# Editing a nanobody against FliT

How can a nanobody grip a helical surface that mixes oily and charged side chains? On the flagellar protein FliT, leucine, valine and phenylalanine lie near glutamate and arginine. Burying the first kind is usually rewarding, while burying the second is costly without polar partners.

Target sequence: MLTDLYAQLTRLHGDLQKLVAAPCRDDDAAQLFARIAAIERKIVTFPPETIDDAIIKLQMLRMEAGGDLPDWQRQMLGQVVSVLKREAGSRQPAAT

Starting nanobody: EVQLVESGGGLVQTGDSLRLSCAASGSTFGISYMAWFRQAPGKQRELVARVSRDGDPGYADFAKVRFTISRDTAKQTVYLQMSSLRPEDTAVYYCAVLRFAAEYWGQGTQVTVSS

The two are predicted to dock like this:
Amino acid sequence: MLTDLYAQLTRLHGDLQKLVAAPCRDDDAAQLFARIAAIERKIVTFPPETIDDAIIKLQMLRMEAGGDLPDWQRQMLGQVVSVLKREAGSRQPAAT
Amino acid sequence: EVQLVESGGGLVQTGDSLRLSCAASGSTFGISYMAWFRQAPGKQRELVARVSRDGDPGYADFAKVRFTISRDTAKQTVYLQMSSLRPEDTAVYYCAVLRFAAEYWGQGTQVTVSS
């Protein structure tokens, strides 16, 4: 599921960032590069099936552009993501 | 596709300095990290330093005092300034790049530090 892959990706990026503040095993950093790249390949190729999957794809595109997006483009993407998050919540009925 | 070319290695004496360079070319959009690794004969490859797309550096403990990583975004080039070199720094130094959905490695440049 794309949601689980995106959570793993977010955690691995955090682990890689922590190398600035704390010691880390050297082979762990090389493994993080490979793990991040592999998860990103899965997210790119796996078709979205739910609104949550579509949100993940949009958030990945926004993150890949980073700070290069003009403020108006970031604002527009954020507005779209916010609407999709509300629609995903309203479309998930209570579990039977 | 990203191509990586390392340069700046060589034979030096204990106490010397060297500056390694790694130029990235090709499809360089989406590079999140650039890094230097090293591998001595018979040992595991180990991280020396890495720099994020925002320019934030990180170092292995052995490198924190003597080495400086920097990045020239306009040239898509990462540098490793090595100072106070010791014989235990002798290794092949590899440039690595994490680009979206892929990792890339250079061919390596030899650094040899004699006593």
């Amino acid at each position: 599921m794309l949601t689980d892959l995106y959570a793993q990706l977010t955690r691995l990026h955090g682990d890689l960032q922590k190398l600035v503040a704390a010691p880390c095993r050297d082979d762990d950093a090389a493994q993080l590069f490979a793990r991040i790249a592999a998860i990103e390949r899965k997210i790119v190729t796996f078709p979205p099936e739910t609104i949550d999957d579509a949100i993940i794809k949009l958030q990945m595109l926004r993150m890949e552009a980073g700070g290069d997006l003009p403020d108006w483009q970031r604002q527009m993407l954020g507005q779209v993501v916010s609407v999709l998050k509300r629609e995903a919540g309203s479309r998930q009925p209570a579990a039977t | 596709e990203v191509q990586l070319v390392e340069s700046g290695g060589g034979l030096v004496q204990t106490g010397d300095s060297l500056r390694l360079s790694c130029a990235a070319s090709g499809s360089t959009f989406g590079i999140s990290y650039m890094a230097w690794f090293r591998q001595a004969p018979g040992k595991q490859r180990e991280l020396v330093a890495r720099v994020s797309r925002d320019g934030d550096p990180g170092y292995a403990d052995f490198a924190k005092v003597r080495f400086t990583i920097s990045r020239d975004t306009a040239k898509q080039t990462v540098y490793l300034q090595m100072s106070s070199l010791r014989p235990e720094d002798t290794a092949v130094y590899y440039c690595a790049v994490l680009r979206f959905a892929a990792e890339y490695w250079g061919q390596g440049t030899q650094v040899t530090v004699s006593s």

Structures and binding outcomes here are all computed from predicted interfaces, not measured. Numbering runs sequentially along each chain, without an antibody scheme. Each design edits the template, meaning the best nanobody so far. The first template has no reliable pose on FliT.

## R53Y, F100V and A101P

These edits span the binder's CDR2 and CDR3 loops, where no contacts can yet be assigned. Do they sacrifice binding strength?

Yes, predicted strength falls, and the template stays. The pose remains uncertain, so contacts cannot explain why.

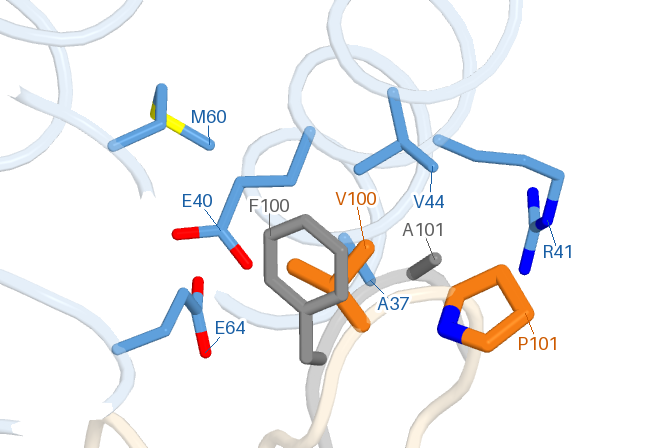
F100V and A101P near target E40, R41 and V44, with old side chains gray, new ones orange and target residues blue. These views use one predicted model apiece and draw its polar contacts as dashes; the description keeps to bonds found in a majority of the models.

## Y59I and L98I

Isoleucine replaces a CDR2 tyrosine and a CDR3 leucine, neither with known partners. Should this design be prioritized?

No, predicted binding drops. There is still no dependable pose to interpret, and both edits are discarded.

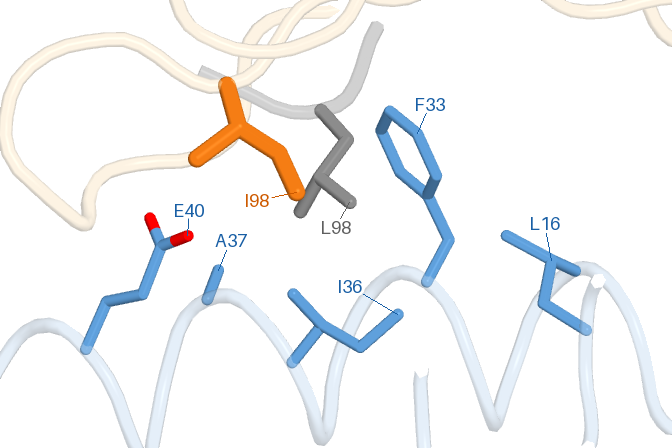
L98I near target L16, F33 and I36.

## S52R and L98F

Both side chains grow, one in CDR2 and one in CDR3 of the unplaced template. What's the verdict?

Unfavourable, with weaker predicted binding. The unsettled model offers no reason, and the template stands.

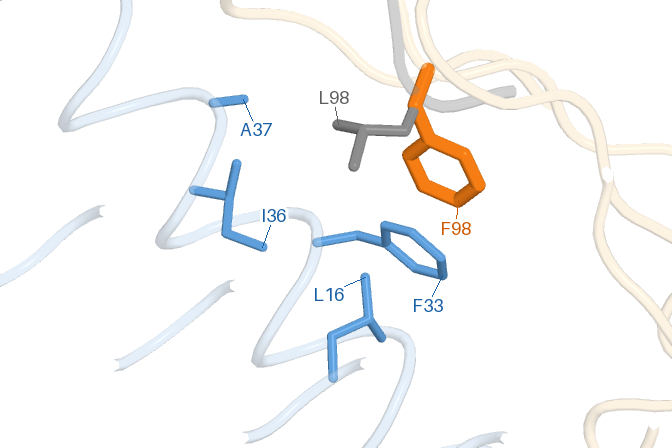
L98F near target L16, F33 and I36.

## F29R, Y59T and A101M

One residue changes in each CDR, again with no established contacts. Is this variant stronger or weaker than the template?

Stronger, by prediction, and it becomes the template. A pose emerges: binder R29 forms a salt bridge with target E64, while T59 grazes target V20. Binder M101 packs against target E40, R41 and V44, its backbone hydrogen-bonding to E40 and R41. Charge pairing and flexible packing plausibly help, though the credit cannot be divided.

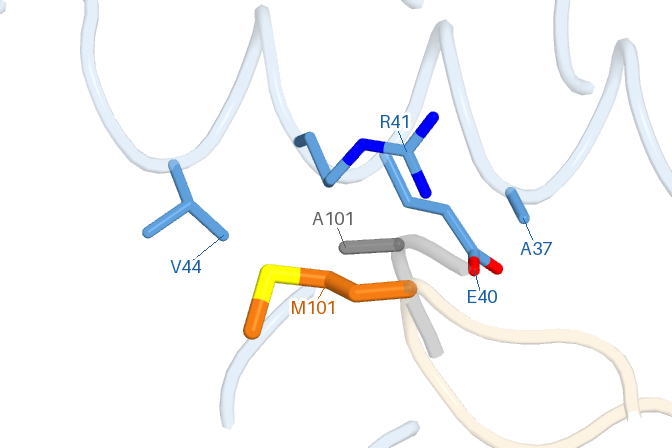
A101M near target E40, R41 and V44.

## G58T, M101W and A102F

Binder G58 brushes target V20, M101 lies along target E40, R41 and V44, and A102 skims target A37 and R41. Does enlarging all three cost binding strength?

Yes, a great deal in the prediction, so the template stays. The model no longer places the binder confidently. Adjacent aromatic rings may be too bulky against this helix.

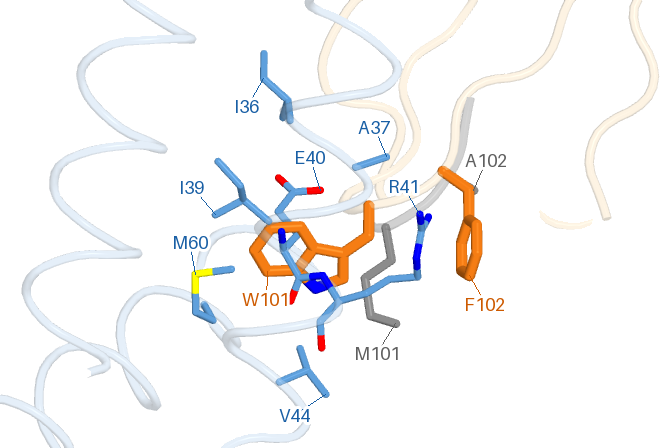
M101W and A102F, laid onto the earlier design's pose, near target A37, E40, R41 and V44.

## M101K and A102L

The same CDR3 pair, facing target A37, E40, R41 and V44, becomes lysine and leucine. Is this one worth prioritizing?

No, predicted binding falls sharply, and the edits are dropped. The pose again becomes uncertain. Lysine may sit poorly near target R41, or leucine may crowd alanine's space.

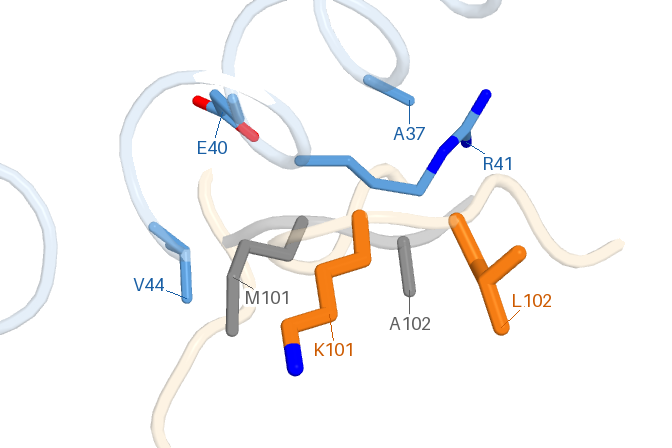
M101K and A102L near target A37, E40, R41 and V44.

## T59Y and R99Q

Binder T59 only grazes target V20, and R99 only grazes target E40. How does this pair fare?

Neutral: predicted binding is about unchanged, and the template is retained. Binder Y59 finds no steady partner, and Q99 still brushes target E40. Elsewhere, binder Y33 gains a hydrogen bond to target Q17, while R53 leaves target G66. Restoring tyrosine at no apparent cost suggests that Y59T contributed little earlier.

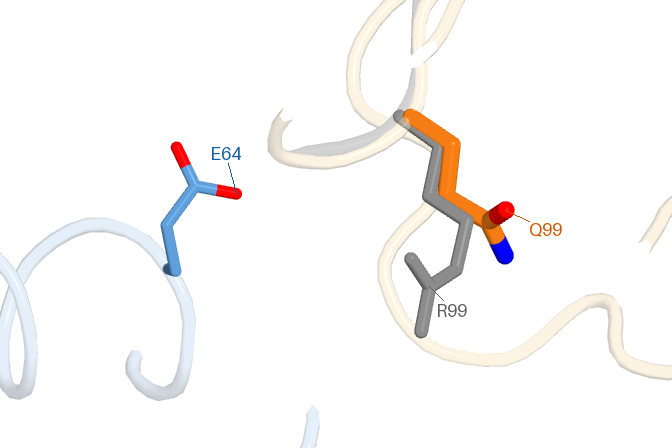
R99Q with target E64.

## S32L and E103L

In CDR1, S32 has no steady contact. In CDR3, E103 packs against target F33 and A34 and hydrogen-bonds to the A34 backbone. Do two leucines make a stronger or weaker binder?

A stronger one in the model, and both are carried forward. L32 lightly meets target H13, E40 and M63, and L103 keeps the packing without the hydrogen bond. Binder Y33 bonds to target Q17 and L98 reaches target A37, while A96 leaves target F33. Removing a charge from an oily patch may help, though neither edit is isolated.

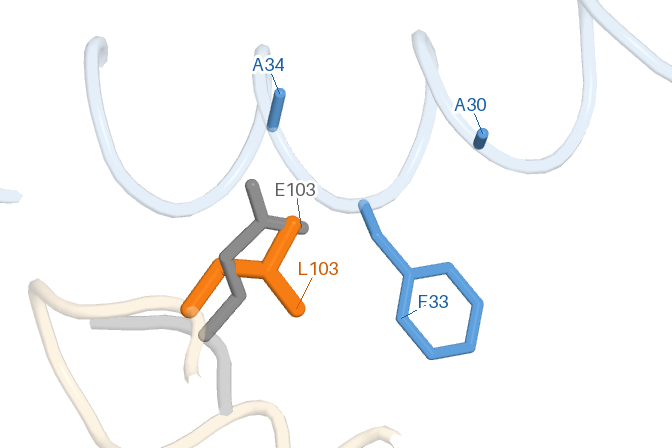
E103L near target A30, F33 and A34.

## R29Y, Y33L and L103N

Binder R29 pairs with target E64. Binder Y33 covers target L16 and F33 and bonds to Q17, while L103 rests on target F33 and A34. Is strength sacrificed here?

Yes, the predicted loss is large, and the template stays. Y29 has no steady contact, and L33 keeps the packing but loses the bond. N103 packs on target F33 and bonds to its backbone, but leaves A34. Binder F100 also loses target M63. The missing salt bridge and thinner packing probably add up.

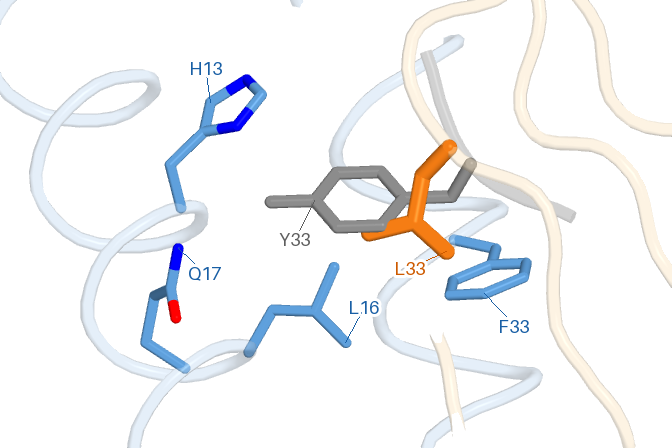
Y33L near target L16, Q17 and F33.

## R29Y and S52T

Binder R29 makes its salt bridge to target E64, and S52 skims target Q17. Should this pair go on the shortlist?

No, predicted binding declines, so it is set aside. Y29 hydrogen-bonds to target E64 and packs against E64 and D68. T52 has no steady partner, and binder Y33 loses its bond to target Q17. A neutral hydroxyl may be a poor substitute for positive charge beside these acids.

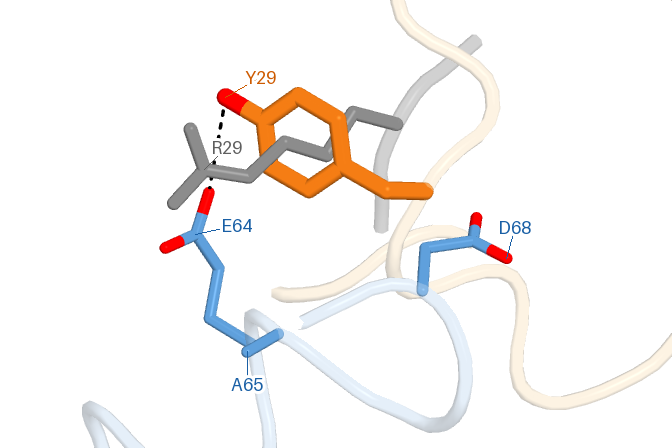
R29Y near target E64 and D68.

## R50T and R53Y

Both CDR2 arginines hydrogen-bond to the target backbone: R50 at L16 and Q17, R53 at M63 and E64. What's the verdict on replacing them?

Unfavourable: modelled binding weakens, and the template holds. T50 packs against target V20, and Y53 against target G66 and G67. The backbone bonds vanish, and binder Y33 loses target Q17 and F33. The new packing seems too meagre to compensate.

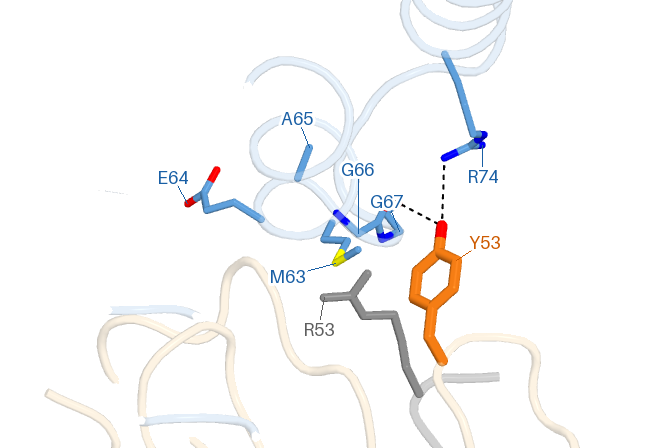
R53Y near target M63, E64, G66 and G67.

## R50L and P57L

Binder R50 lies against target Q17 and bonds to the L16 and Q17 backbone, while P57 has no steady contact. Is the double leucine variant stronger or weaker?

Stronger, as computed, and it takes over as template. L50 packs against target L19, V20 and F33, and L57 brushes V20. In the binder's framework, F37 gains target F33 and F62 gains target R25, although binder Y33 and L98 lose target Q17 and A37, respectively. Leucine likely repays the lost hydrogen bonds by covering more oily surface than threonine did, though L57 may contribute.

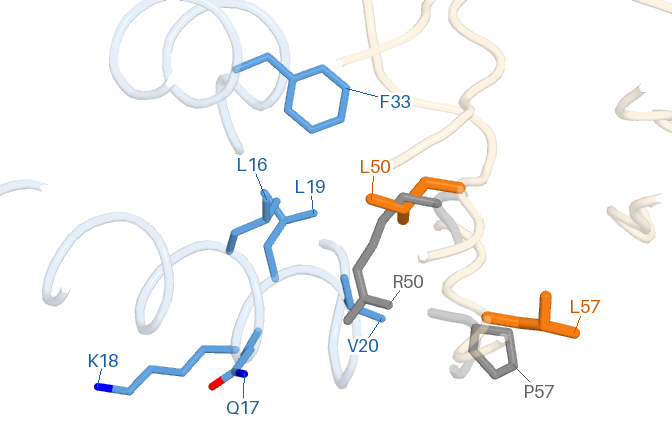
R50L and P57L near target L19, V20 and F33.

## L98M and A102D

Binder L98 packs against target F33 and I36, and A102 skims target A37 and R41. Do these edits give up strength?

Yes, predicted binding is far weaker, and both are discarded. M98 keeps the same partners and D102 forms a salt bridge with target R41, but binder R99 loses the template's salt bridge to target E64. Aspartate may be costly to bury near target E40, or may shift the loop.

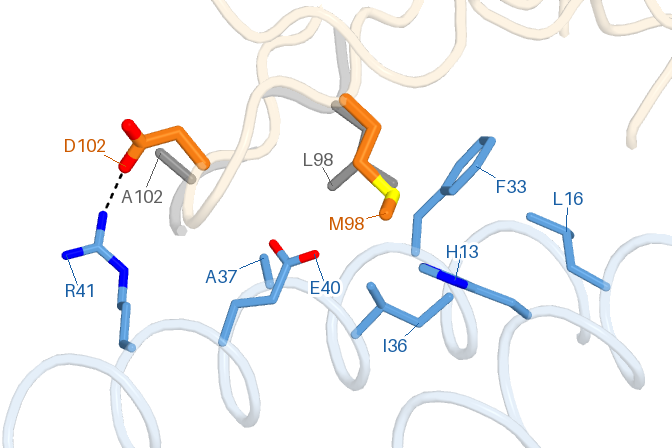
L98M and A102D near target F33, I36, E40 and R41.

## L50R and M101G

Binder L50 covers target L19, V20 and F33, and M101 covers target E40, R41 and V44. Does this design deserve priority?

No, predicted binding drops steeply, and the template stays. R50 packs only against target V20, and binder F62 leaves target R25. G101 keeps the backbone hydrogen bonds but none of the packing. Those bonds seem insufficient when hydrophobic cover shrinks at both positions.

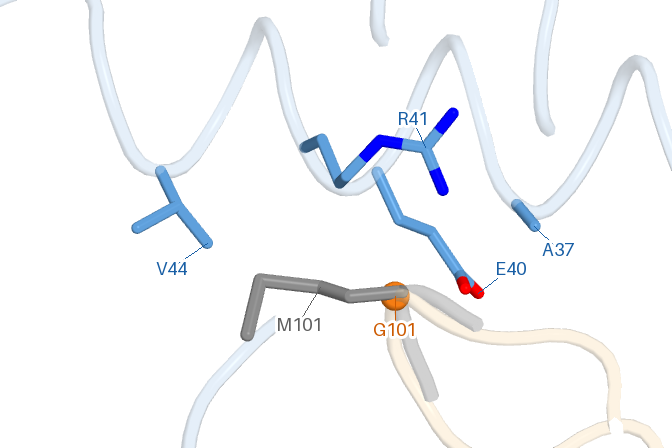
M101G near target E40, R41 and V44.

## G30S, R53Y and D56S

Binder G30 grazes target E64, R53 bonds to the target M63 backbone, and D56 grazes target V20. How do these edits fare?

Very unfavourably in the prediction, so none is kept. S30 packs against and hydrogen-bonds to target E64, but Y53 and S56 lack steady contacts. Binder R29 shifts its packing from target E64 to D68, and L50 loses target L19. Serine may displace R29, and losing R53's bond may add to the cost.

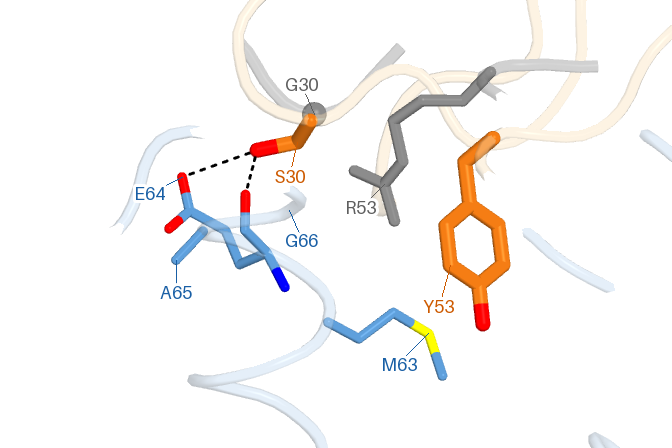
G30S and R53Y near target M63, E64 and G66.

## L50Y and G58T

Binder L50 sits against target L19, V20 and F33, while G58 brushes target V20 and P23. Is the bulkier variant stronger or weaker?

Weaker, by prediction, leaving the template in place. Y50 packs against target L16 and V20, giving up L19 and F33, and T58 meets V20. Binder Y33 gains target H13, but F62 leaves target R25 and binder E46 approaches the like-charged target D26. The added bulk may nudge the framework out of position.

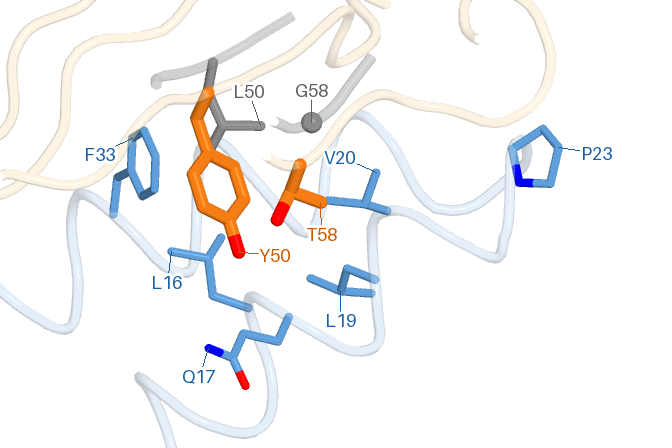
L50Y and G58T near target L16, L19, V20 and F33.

## What FliT wants from a binder

The best design carries F29R, S32L, R50L, P57L, Y59T, A101M and E103L. Its predicted binding is far better than the start's, with moderate confidence in the interface.

Final sequence: EVQLVESGGGLVQTGDSLRLSCAASGSTRGILYMAWFRQAPGKQRELVALVSRDGDLGTADFAKVRFTISRDTAKQTVYLQMSSLRPEDTAVYYCAVLRFMALYWGQGTQVTVSS

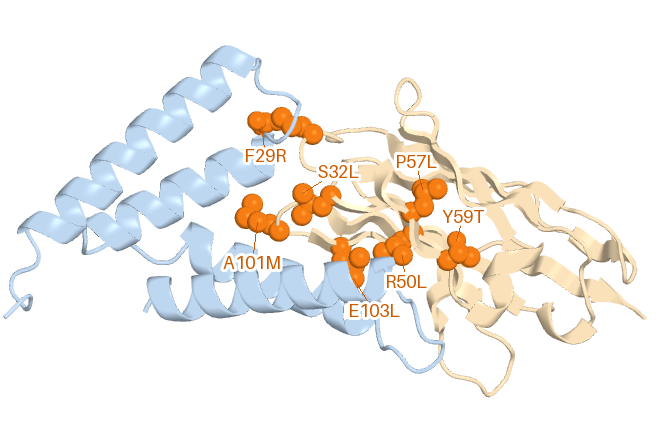
The final complex, with FliT pale blue, the nanobody pale orange and side chains that differ from the start as orange spheres.

The predictions favor hydrophobic cover around target F33 and neighbouring L16, L19, V20 and I36, supplied by binder Y33, F37, L47, L50, L98 and L103. In CDR3, they favor F100 against target V44, M60 and M63, and a flexible, nonpolar M101 along target E40, R41 and V44. Polar partners complete the interface: binder R29 and R99 pair with target E64, binder E46 pairs with target R25, and binder R53 bonds to the target M63 backbone.

Because the edits came in groups, the cautions are inferences. The predictions disfavor tyrosine at binder positions 29, 50 and 53, replacing M101 with glycine, lysine or tryptophan, and enlarging or charging A102. They also argue against accepting a new hydrogen bond or salt bridge at the expense of the packing and charge pairs already in place.